# Refining a minibinder against a PAAR domain-containing protein

The target is a PAAR domain-containing protein from Burkholderiales.

Target sequence: MSDNYTAPIAVLGNRTTHGGKIITATAGLTIDGRNVARVGDKVMCPEHGEVFITDGGAATIEGRRLARHGSTTSCGATIIVDGGGPSL

Starting binder: SPLNLALNLDSKGNPVILVLVPSKKKKGKSTYVAYSIPFSKKGTKKEYKKIAKAIKKIAKKYKKGKPVPFTFDENDPEGREQIEAIEELMKYFQ

Predicted structure:
């Protein structure tokens, strides 16, 4: 009975719990003018330098899952998609 | 299928259907624009017909393009949920 909800899709510029920021967005998709990030896209982390997104939601484009709120980075941060992000 | 759809959440956590259409901006590089339409998995038949009309209008406007391959992993519970929701909605397309 539990609902498996998709979380909001992450885009270029979304922050992480380490204070990092998504700096590439290679999905080839825009939503409300914002570029969508996916697994393998880069994050600049103030603690760990350049790292990358390691997981995503159920949707893929060209074999790579789209990043979402709650996706992790290779340095262990979690992506935050706040209410000020694009309306998906 | 020319209709590339995914279930997602808006910024308030409410479900939407994303309708992906090709962008004409890139040579040798696929690009897409998404339109979001409010959606409920427990929606009425009338609501689903209204959503289907909105999707058809968007698709008709952008029918000339390469399909956008949203894919979903059937072995993933979230992927199955995506497929099931989209299949239910597709019953209202003629």
């Amino acid at each position: 009975m539990s609902d498996n909800y998709t979380a909001p899709i992450a885009v270029l510029g979304n922050r992480t719990t380490h204070g990092g920021k998504i700096i590439t967005a290679t999905a080839g998709l825009t939503i409300d003018g914002r570029n969508v990030a996916r697994v393998g896209d880069k994050v600049m982390c103030p603690e760990h330098g350049e790292v990358f997104i390691t997981d995503g939601g159920a949707a893929t484009i060209e074999g790579r899952r789209l990043a979402r709120h709650g996706s992790t980075t290779s340095c262990g941060a979690t992506i935050i998609v706040d209410g000020g992000g694009p309306s998906l | 299928s020319p209709l590339n759809l995914a279930l997602n959440l808006d910024s308030k956590g409410n479900p939407v259907i994303l309708v992906l259409v090709p962008s004409k901006k890139k040579k040798g590089k696929s690009t897409y624009v998404a339109y979001s339409i409010p959606f409920s998995k427990k929606g009425t038949k009338k609501e689903y017909k209204k959503i289907a009309k909105a999707i058809k209008k968007i698709a008709k406007k952008y029918k000339k393009g390469k399909p956008v391959p949203f894919t979903f992993d059937e072995n993933d519970p979230e992927g199955r949920e995506q497929i099931e929701a989209i299949e239910e909605l597709m019953k209202y397309f003629q």

Every structure and binding outcome here is computed rather than measured.

## The acidic patch and the first strand

Round 1 makes L9E+D76N+E78D in the starting design, our first parent. Binder Leu9 rests on target Thr6, Ala7 and Pro8, while Asp76 and Glu78 form salt bridges with target Arg65 and Arg68, respectively. Given these swaps, the variant is expected to bind less well than the parent. No reliable pose emerges, perhaps because a nonpolar contact becomes charged while one acid is neutralized and the other shortened.

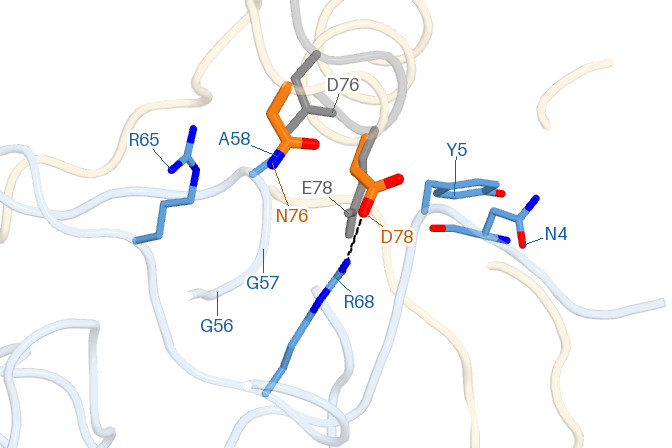
E78D and D76N, with old side chains gray and new ones orange, near target Arg65 and Arg68 in blue. Only one of the repeated predictions is pictured each time, with dashes for its possible hydrogen bonds; the description keeps to bonds found in a majority of the models.

Round 2 tries L7P+L9P+E78R+Q82I, revisiting Leu9 and Glu78 alongside Leu7 and Gln82, which graze target Thr6. Versus the parent, predicted binding is far worse. The pose is uncertain; prolines probably disrupt the first strand, and arginine may repel target Arg68.

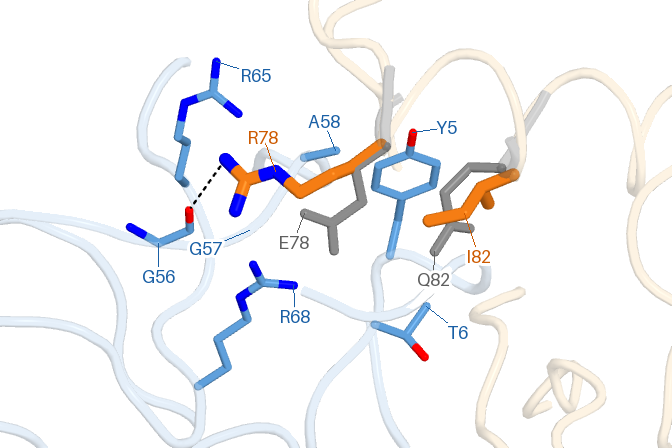
E78R and Q82I near target Thr6 and Arg68.

Round 3, T31Y+P69L+P77T+E78M, again replaces the bridging glutamate. Thr31 skims target Gly28, Pro69 skims target Thr60 through Glu62, and Pro77 has no lasting contact. The predicted effect is strongly unfavorable for binding. The binder cannot be placed reliably, and the missing charge is only one possible cause.

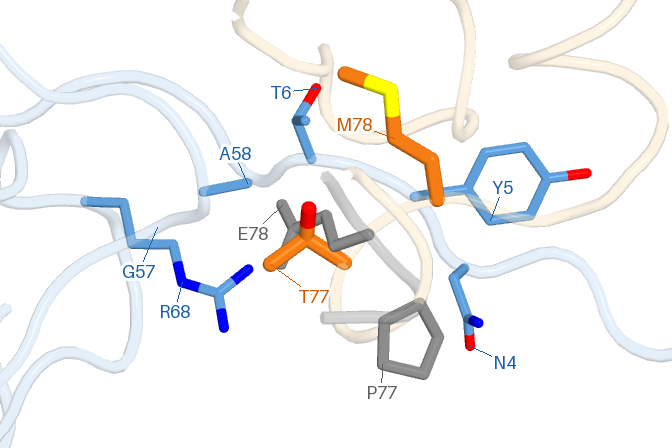
E78M and P77T, overlaid on the parent's pose, near target Thr6 and Arg68.

Round 4 tests N8S, where the first strand's Asn8 lies against target Ile9 and Leu88. The expected effect on affinity is beneficial, and this variant becomes the parent. The pose shifts: Ser8 hydrogen-bonds to the backbone of target Ser87, Leu9 pairs its own backbone with that residue, and Thr71 gains a backbone hydrogen bond to target Thr60. The smaller side chain plausibly lets the strand approach closely enough to pair.

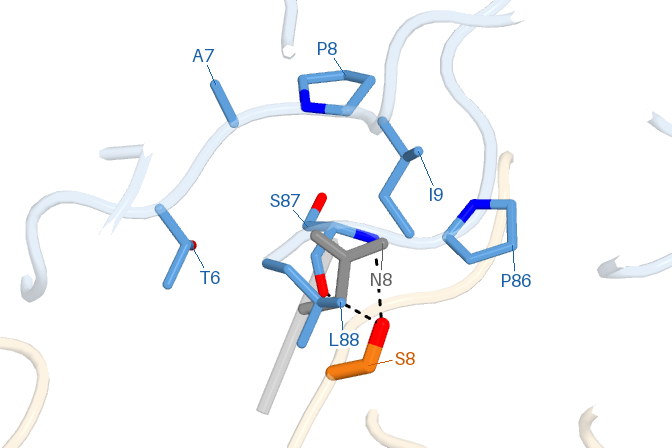
N8S near target Ile9, Ser87 and Leu88.

## The second helix and the pairing strands

Round 5 makes E81A, trimming a helix glutamate that only brushes target Asn4. Computed binding is weaker. Ala81 grazes target Ser2, while Tyr32 loses its packing on target Leu29 and Asp73 its backbone bond to target Ala58. The local contacts do not explain these distant losses.

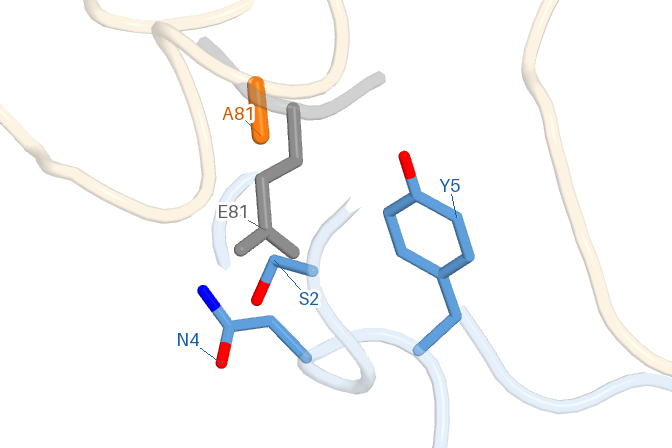
E81A near target Ser2 and Asn4.

Round 6 combines S8V+A34N+T71H. Ser8 bonds to target Ser87, Ala34 pairs with target Thr30 and touches Ile31, and Thr71 bonds to target Thr60. The variant is expected to fall far short of the parent in binding. No dependable pose appears; losing the serine hydroxyl or putting a polar amide against target Ile31 could contribute.

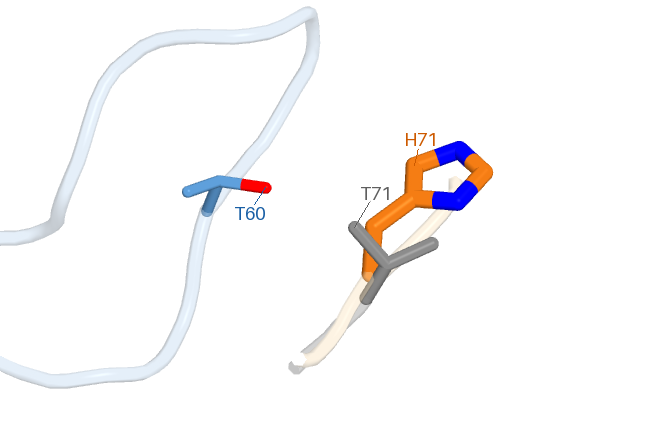
T71H beside target Thr60.

Round 7 introduces L9H+Y32I+P69R+D73W. The old residues all make backbone hydrogen bonds: Leu9 with target Ser87, Tyr32 with target Gly28 and Thr30, Pro69 with target Glu62, and Asp73 with target Ala58. Relative to the parent, the variant is modelled to bind far worse. Its placement is unresolved, though tryptophan cannot replace the salt bridge from Asp73 to target Arg65.

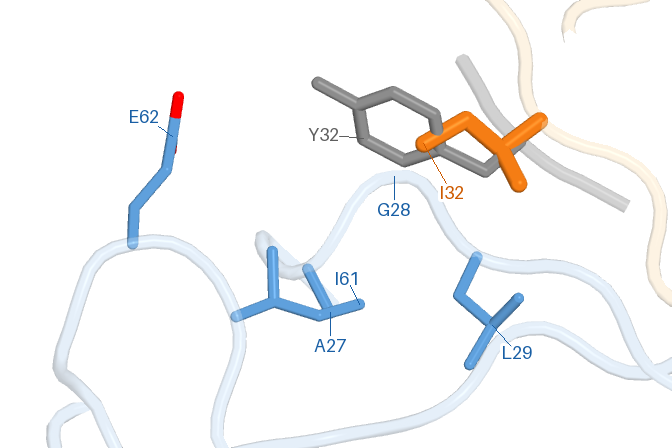
Y32I, overlaid on the parent's pose, near target Gly28, Leu29 and Ile61.

Round 8 tests P69H alone, changing the loop proline that both pairs with and leans on target Glu62. The swap is predicted to be highly unfavorable for binding. His69 loses those contacts and merely skims target Thr60 and Ile61. Leu9 gains packing on target Ser87, but Tyr32 leaves target Leu29 and Asp73 unpairs from target Ala58. Proline's rigid ring probably shapes the loop for pairing.

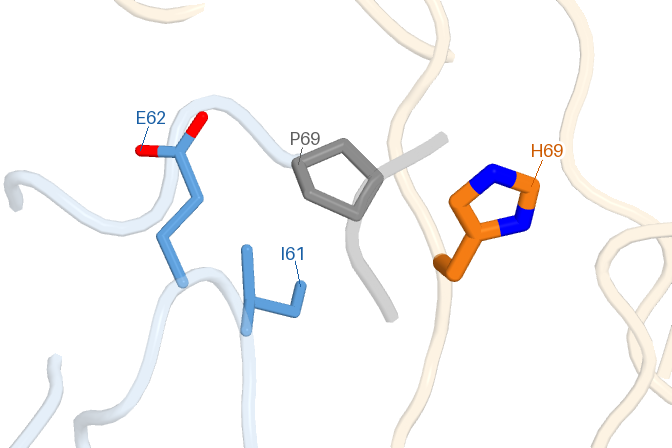
P69H near target Ile61 and Glu62.

Round 9 isolates Y32I, replacing a tyrosine that lies over target Gly28 and Leu29. Essentially no effect on affinity is expected, and the parent stays. Ile32 keeps the backbone bonds and packs against target Leu29 and Ile61, so another hydrophobic side chain appears sufficient. The loss in round 7 therefore probably involves the other swaps.

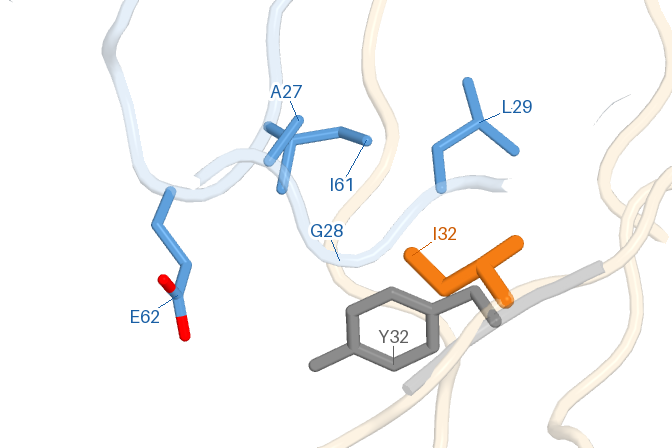
Y32I near target Gly28, Leu29 and Ile61.

Round 10 makes S30N+K41P+T71E+E81A. Ser30 grazes target Gly28, Lys41 lacks a stable contact, Thr71 bonds to target Thr60 through backbone and side chain, and Glu81 brushes target Asn4. Computed binding is tighter, and all four swaps enter the parent.

Glu71 keeps only the backbone bonds, suggesting that the threonine hydroxyl is dispensable. Asn30 and Pro41 touch the target lightly, and Ala81 has no steady partner. Leu9 gains a further bond to target Ser87, while Glu78 leaves target Ala58. No single swap can take credit, and E81A, unfavorable alone, may be offset by its companions.

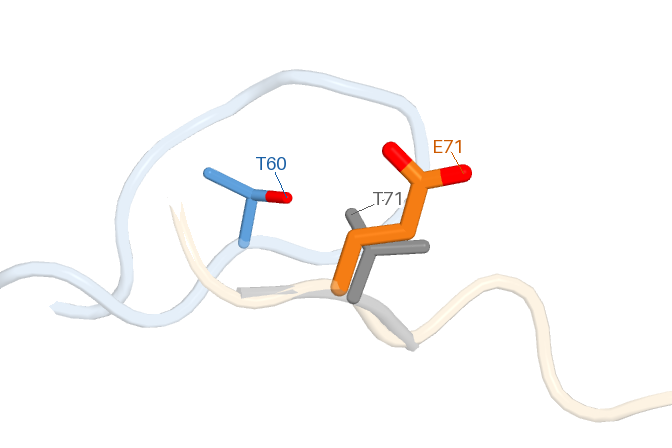
T71E beside target Thr60.

## The hydrophobic center and its surroundings

Round 11 tries L20S+V33E+P69I+F70R. Leu20 rests on target Leu29, Val33 skims target Leu29 and Thr30, Pro69 holds target Glu62, and Phe70 nestles among target Ala59, Ile61 and Leu88. Given these swaps, binding is expected to fall well below the parent's. No credible pose forms, plausibly because polar and charged groups face a nonpolar surface and the proline is gone.

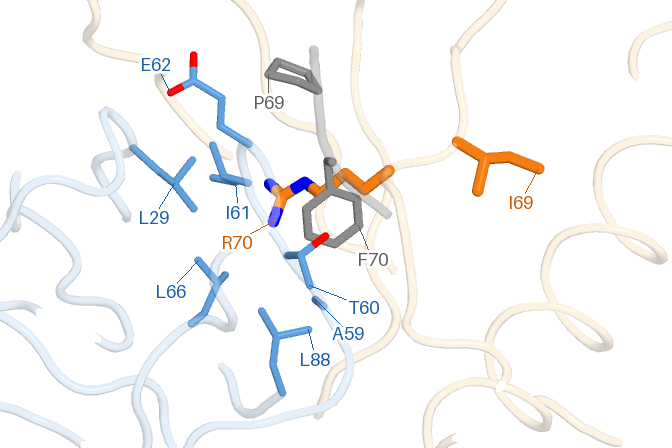
F70R and P69I near target Ala59, Ile61, Glu62 and Leu88.

Round 12, V33Y+F70L+E78K, revisits Val33 and Phe70 along with Glu78, which now touches target Tyr5 and still bridges to target Arg68. Versus the parent, modelled binding is worse. Tyr33 gains packing on target Thr30, but Leu70 reaches only target Ile61, Lys78 makes no salt bridge, and Pro69 unpairs from target Glu62. Reduced packing and charge reversal are both likely costs.

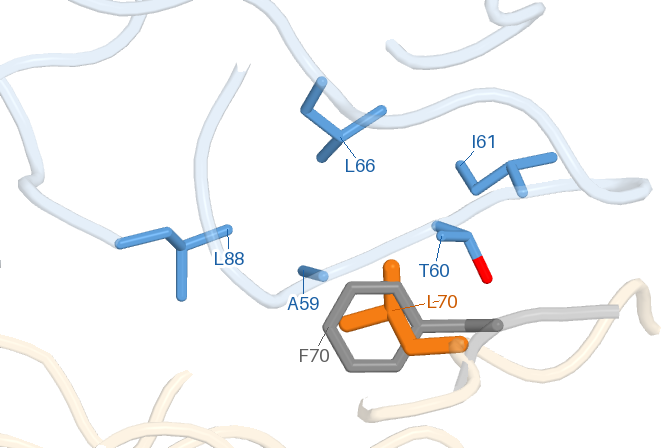
F70L near target Ala59, Ile61 and Leu88.

Round 13 combines S8A+L20P+V33T+V68L. Ser8 bonds to target Ser87, Leu20 meets target Leu29, Val33 touches lightly nearby, and Val68 has no regular partner. The predicted effect on binding is strongly unfavorable. Ala8 loses the hydrogen bond, Pro20 loses its contact, Thr33 only grazes target Thr30, and Leu18 leaves target Leu88. Proline may distort the second strand, compounding the missing hydroxyl.

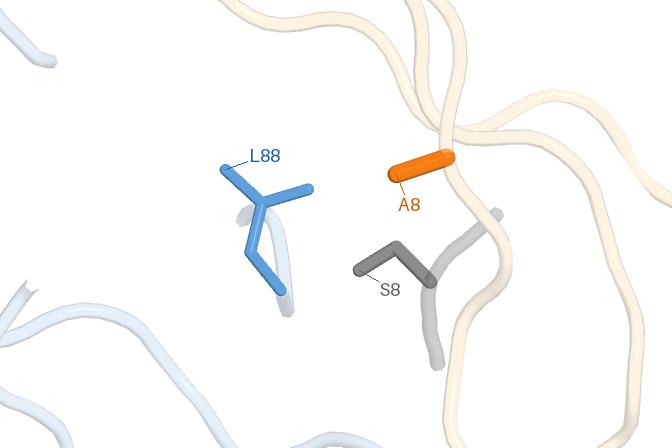
S8A near target Leu88, with the parent overlaid on the new pose.

Round 14 makes S23A+V33T+Y48K. Of the old residues, only Val33 reaches the target, skimming its Leu29 and Thr30. The expected effect on affinity is beneficial, giving a new parent. Thr33 hydrogen-bonds to the backbone of target Thr30 as Ala34 loses its pairing there; Ala23 and Lys48 make no stable contact. The new hydroxyl may help, but it is not tested alone and makes no such bond in round 13.

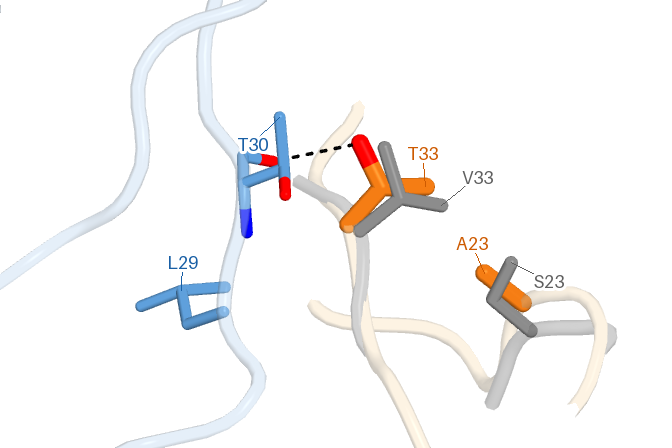
V33T and S23A, with target Leu29 and Thr30.

## Loops and neighboring strands

Round 15 tests T44S at a loop threonine with no persistent target contact. Computed binding is about unaltered, so the parent stays. Ser44 also stands clear, which probably explains why the lost methyl group matters little.

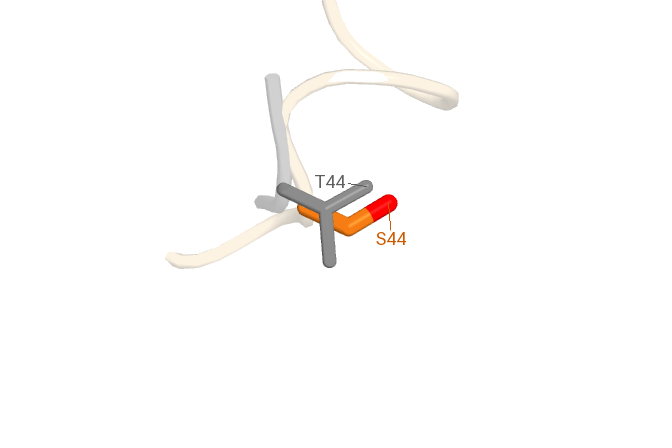
T44S, with no target residue close enough to draw.

Round 16 introduces D10E+P69I+Y92L. Asp10 brushes target Gly85, Pro69 pairs with target Glu62, and Tyr92 lacks a steady contact. The variant is expected to bind far less well than the parent. Its pose is uncertain, but round 8 makes the lost proline the leading suspect.

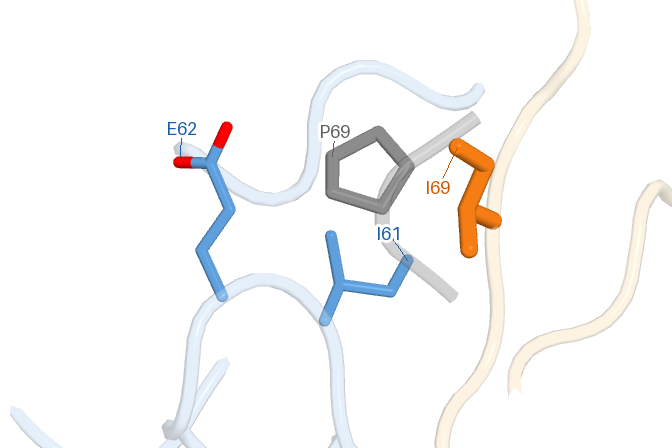
P69I near target Ile61 and Glu62.

Round 17 tries S11D+L20Y+T31I. Ser11 skims target Gly83 through Gly85, Leu20 rests on target Leu29, and Thr31 grazes target Gly28. Against the parent, predicted binding is much worse. The new residues keep similar contacts, yet Leu9 loses a bond to target Ser87, Thr33 its bond to target Thr30, and Tyr32 its packing on target Gly28. Bulkier Tyr20 may push neighboring strands out of position.

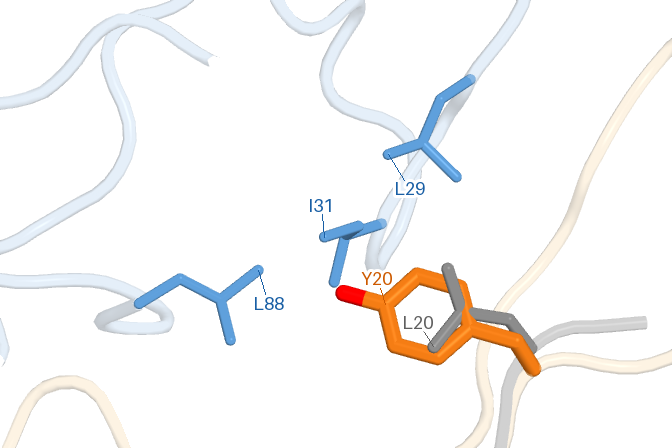
L20Y near target Leu29, Ile31 and Leu88.

Round 18 makes L9W+F70Y+D76Q. Leu9 pairs with target Ser87, Phe70 fills the nonpolar center, and Asp76 touches target Ala58 and bridges to target Arg65. The predicted effect is unfavorable for binding. Trp9 stays paired and adds packing on target Ser2 and Thr6, and Tyr70 keeps the ring's contacts. Gln76, however, loses the salt bridge, a plausible cause.

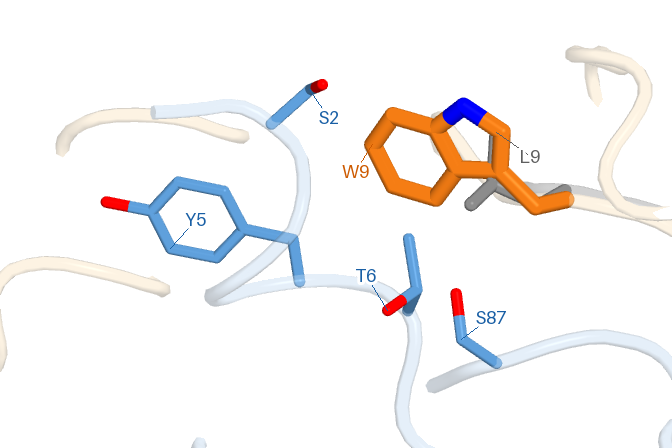
L9W near target Ser2, Thr6 and Ser87.

Round 19 combines S8A+F70I+E71N. Ser8 bonds to target Ser87, Phe70 spans target Ala59, Ile61 and Leu88, and Glu71 pairs with target Thr60. Computed binding is weaker. Ala8 loses its bond, Ile70 reaches only target Ala59, and Asn71 keeps part of the backbone bonding. New packing along the target's C-terminal tail apparently does not compensate.

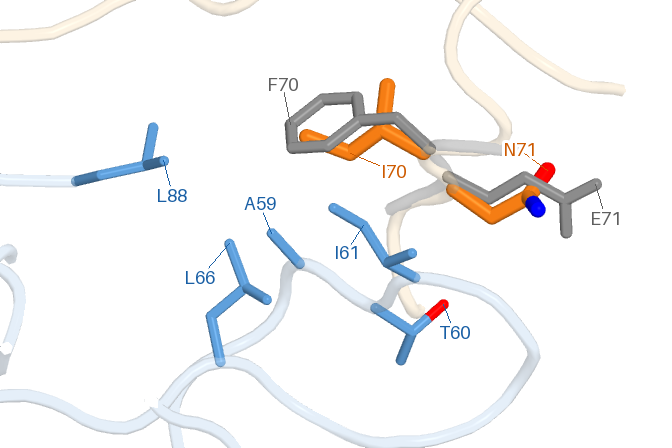
F70I and E71N near target Ala59, Thr60 and Ile61.

## The whole interface

The best design comes from round 14 and carries N8S+S23A+S30N+V33T+K41P+Y48K+T71E+E81A. It is predicted to bind far better than the start, with a confidently modelled interface.

Final binder: SPLNLALSLDSKGNPVILVLVPAKKKKGKNTYTAYSIPFSPKGTKKEKKKIAKAIKKIAKKYKKGKPVPFEFDENDPEGRAQIEAIEELMKYFQ

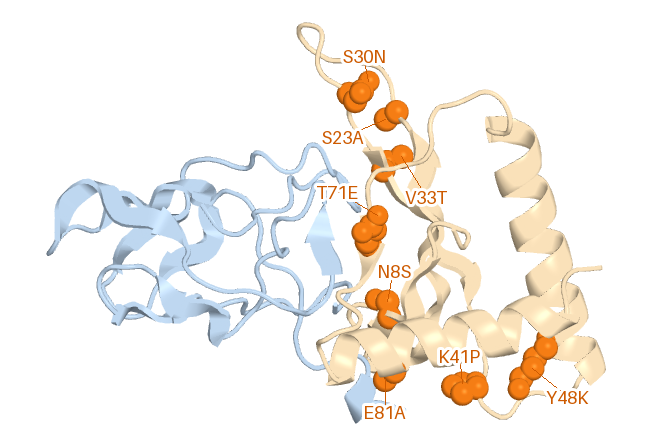
The final complex, with the target pale blue, the binder pale orange and side chains that differ from the start as orange spheres.

The predictions favor a binder that pairs with the target's exposed backbone: Leu9 with target Ser87, Tyr32 with target Gly28 and Thr30, and Pro69, Glu71 and Asp73 with target Glu62, Thr60 and Ala58. Single swaps support a small serine at binder position 8 and proline at 69, while position 32 accepts tyrosine or isoleucine.

Combined swaps suggest, less firmly, an aromatic ring at 70 against target Ala59, Ile61 and Leu88, leucine at 20 against target Leu29, and threonine at 33. They also favor acids at 73 and 76 for target Arg65, and at 78 for target Arg68. The predictions argue against neutralizing or reversing those charges, replacing Pro69, putting proline into the contacting strands, and placing charged or smaller side chains in the hydrophobic center.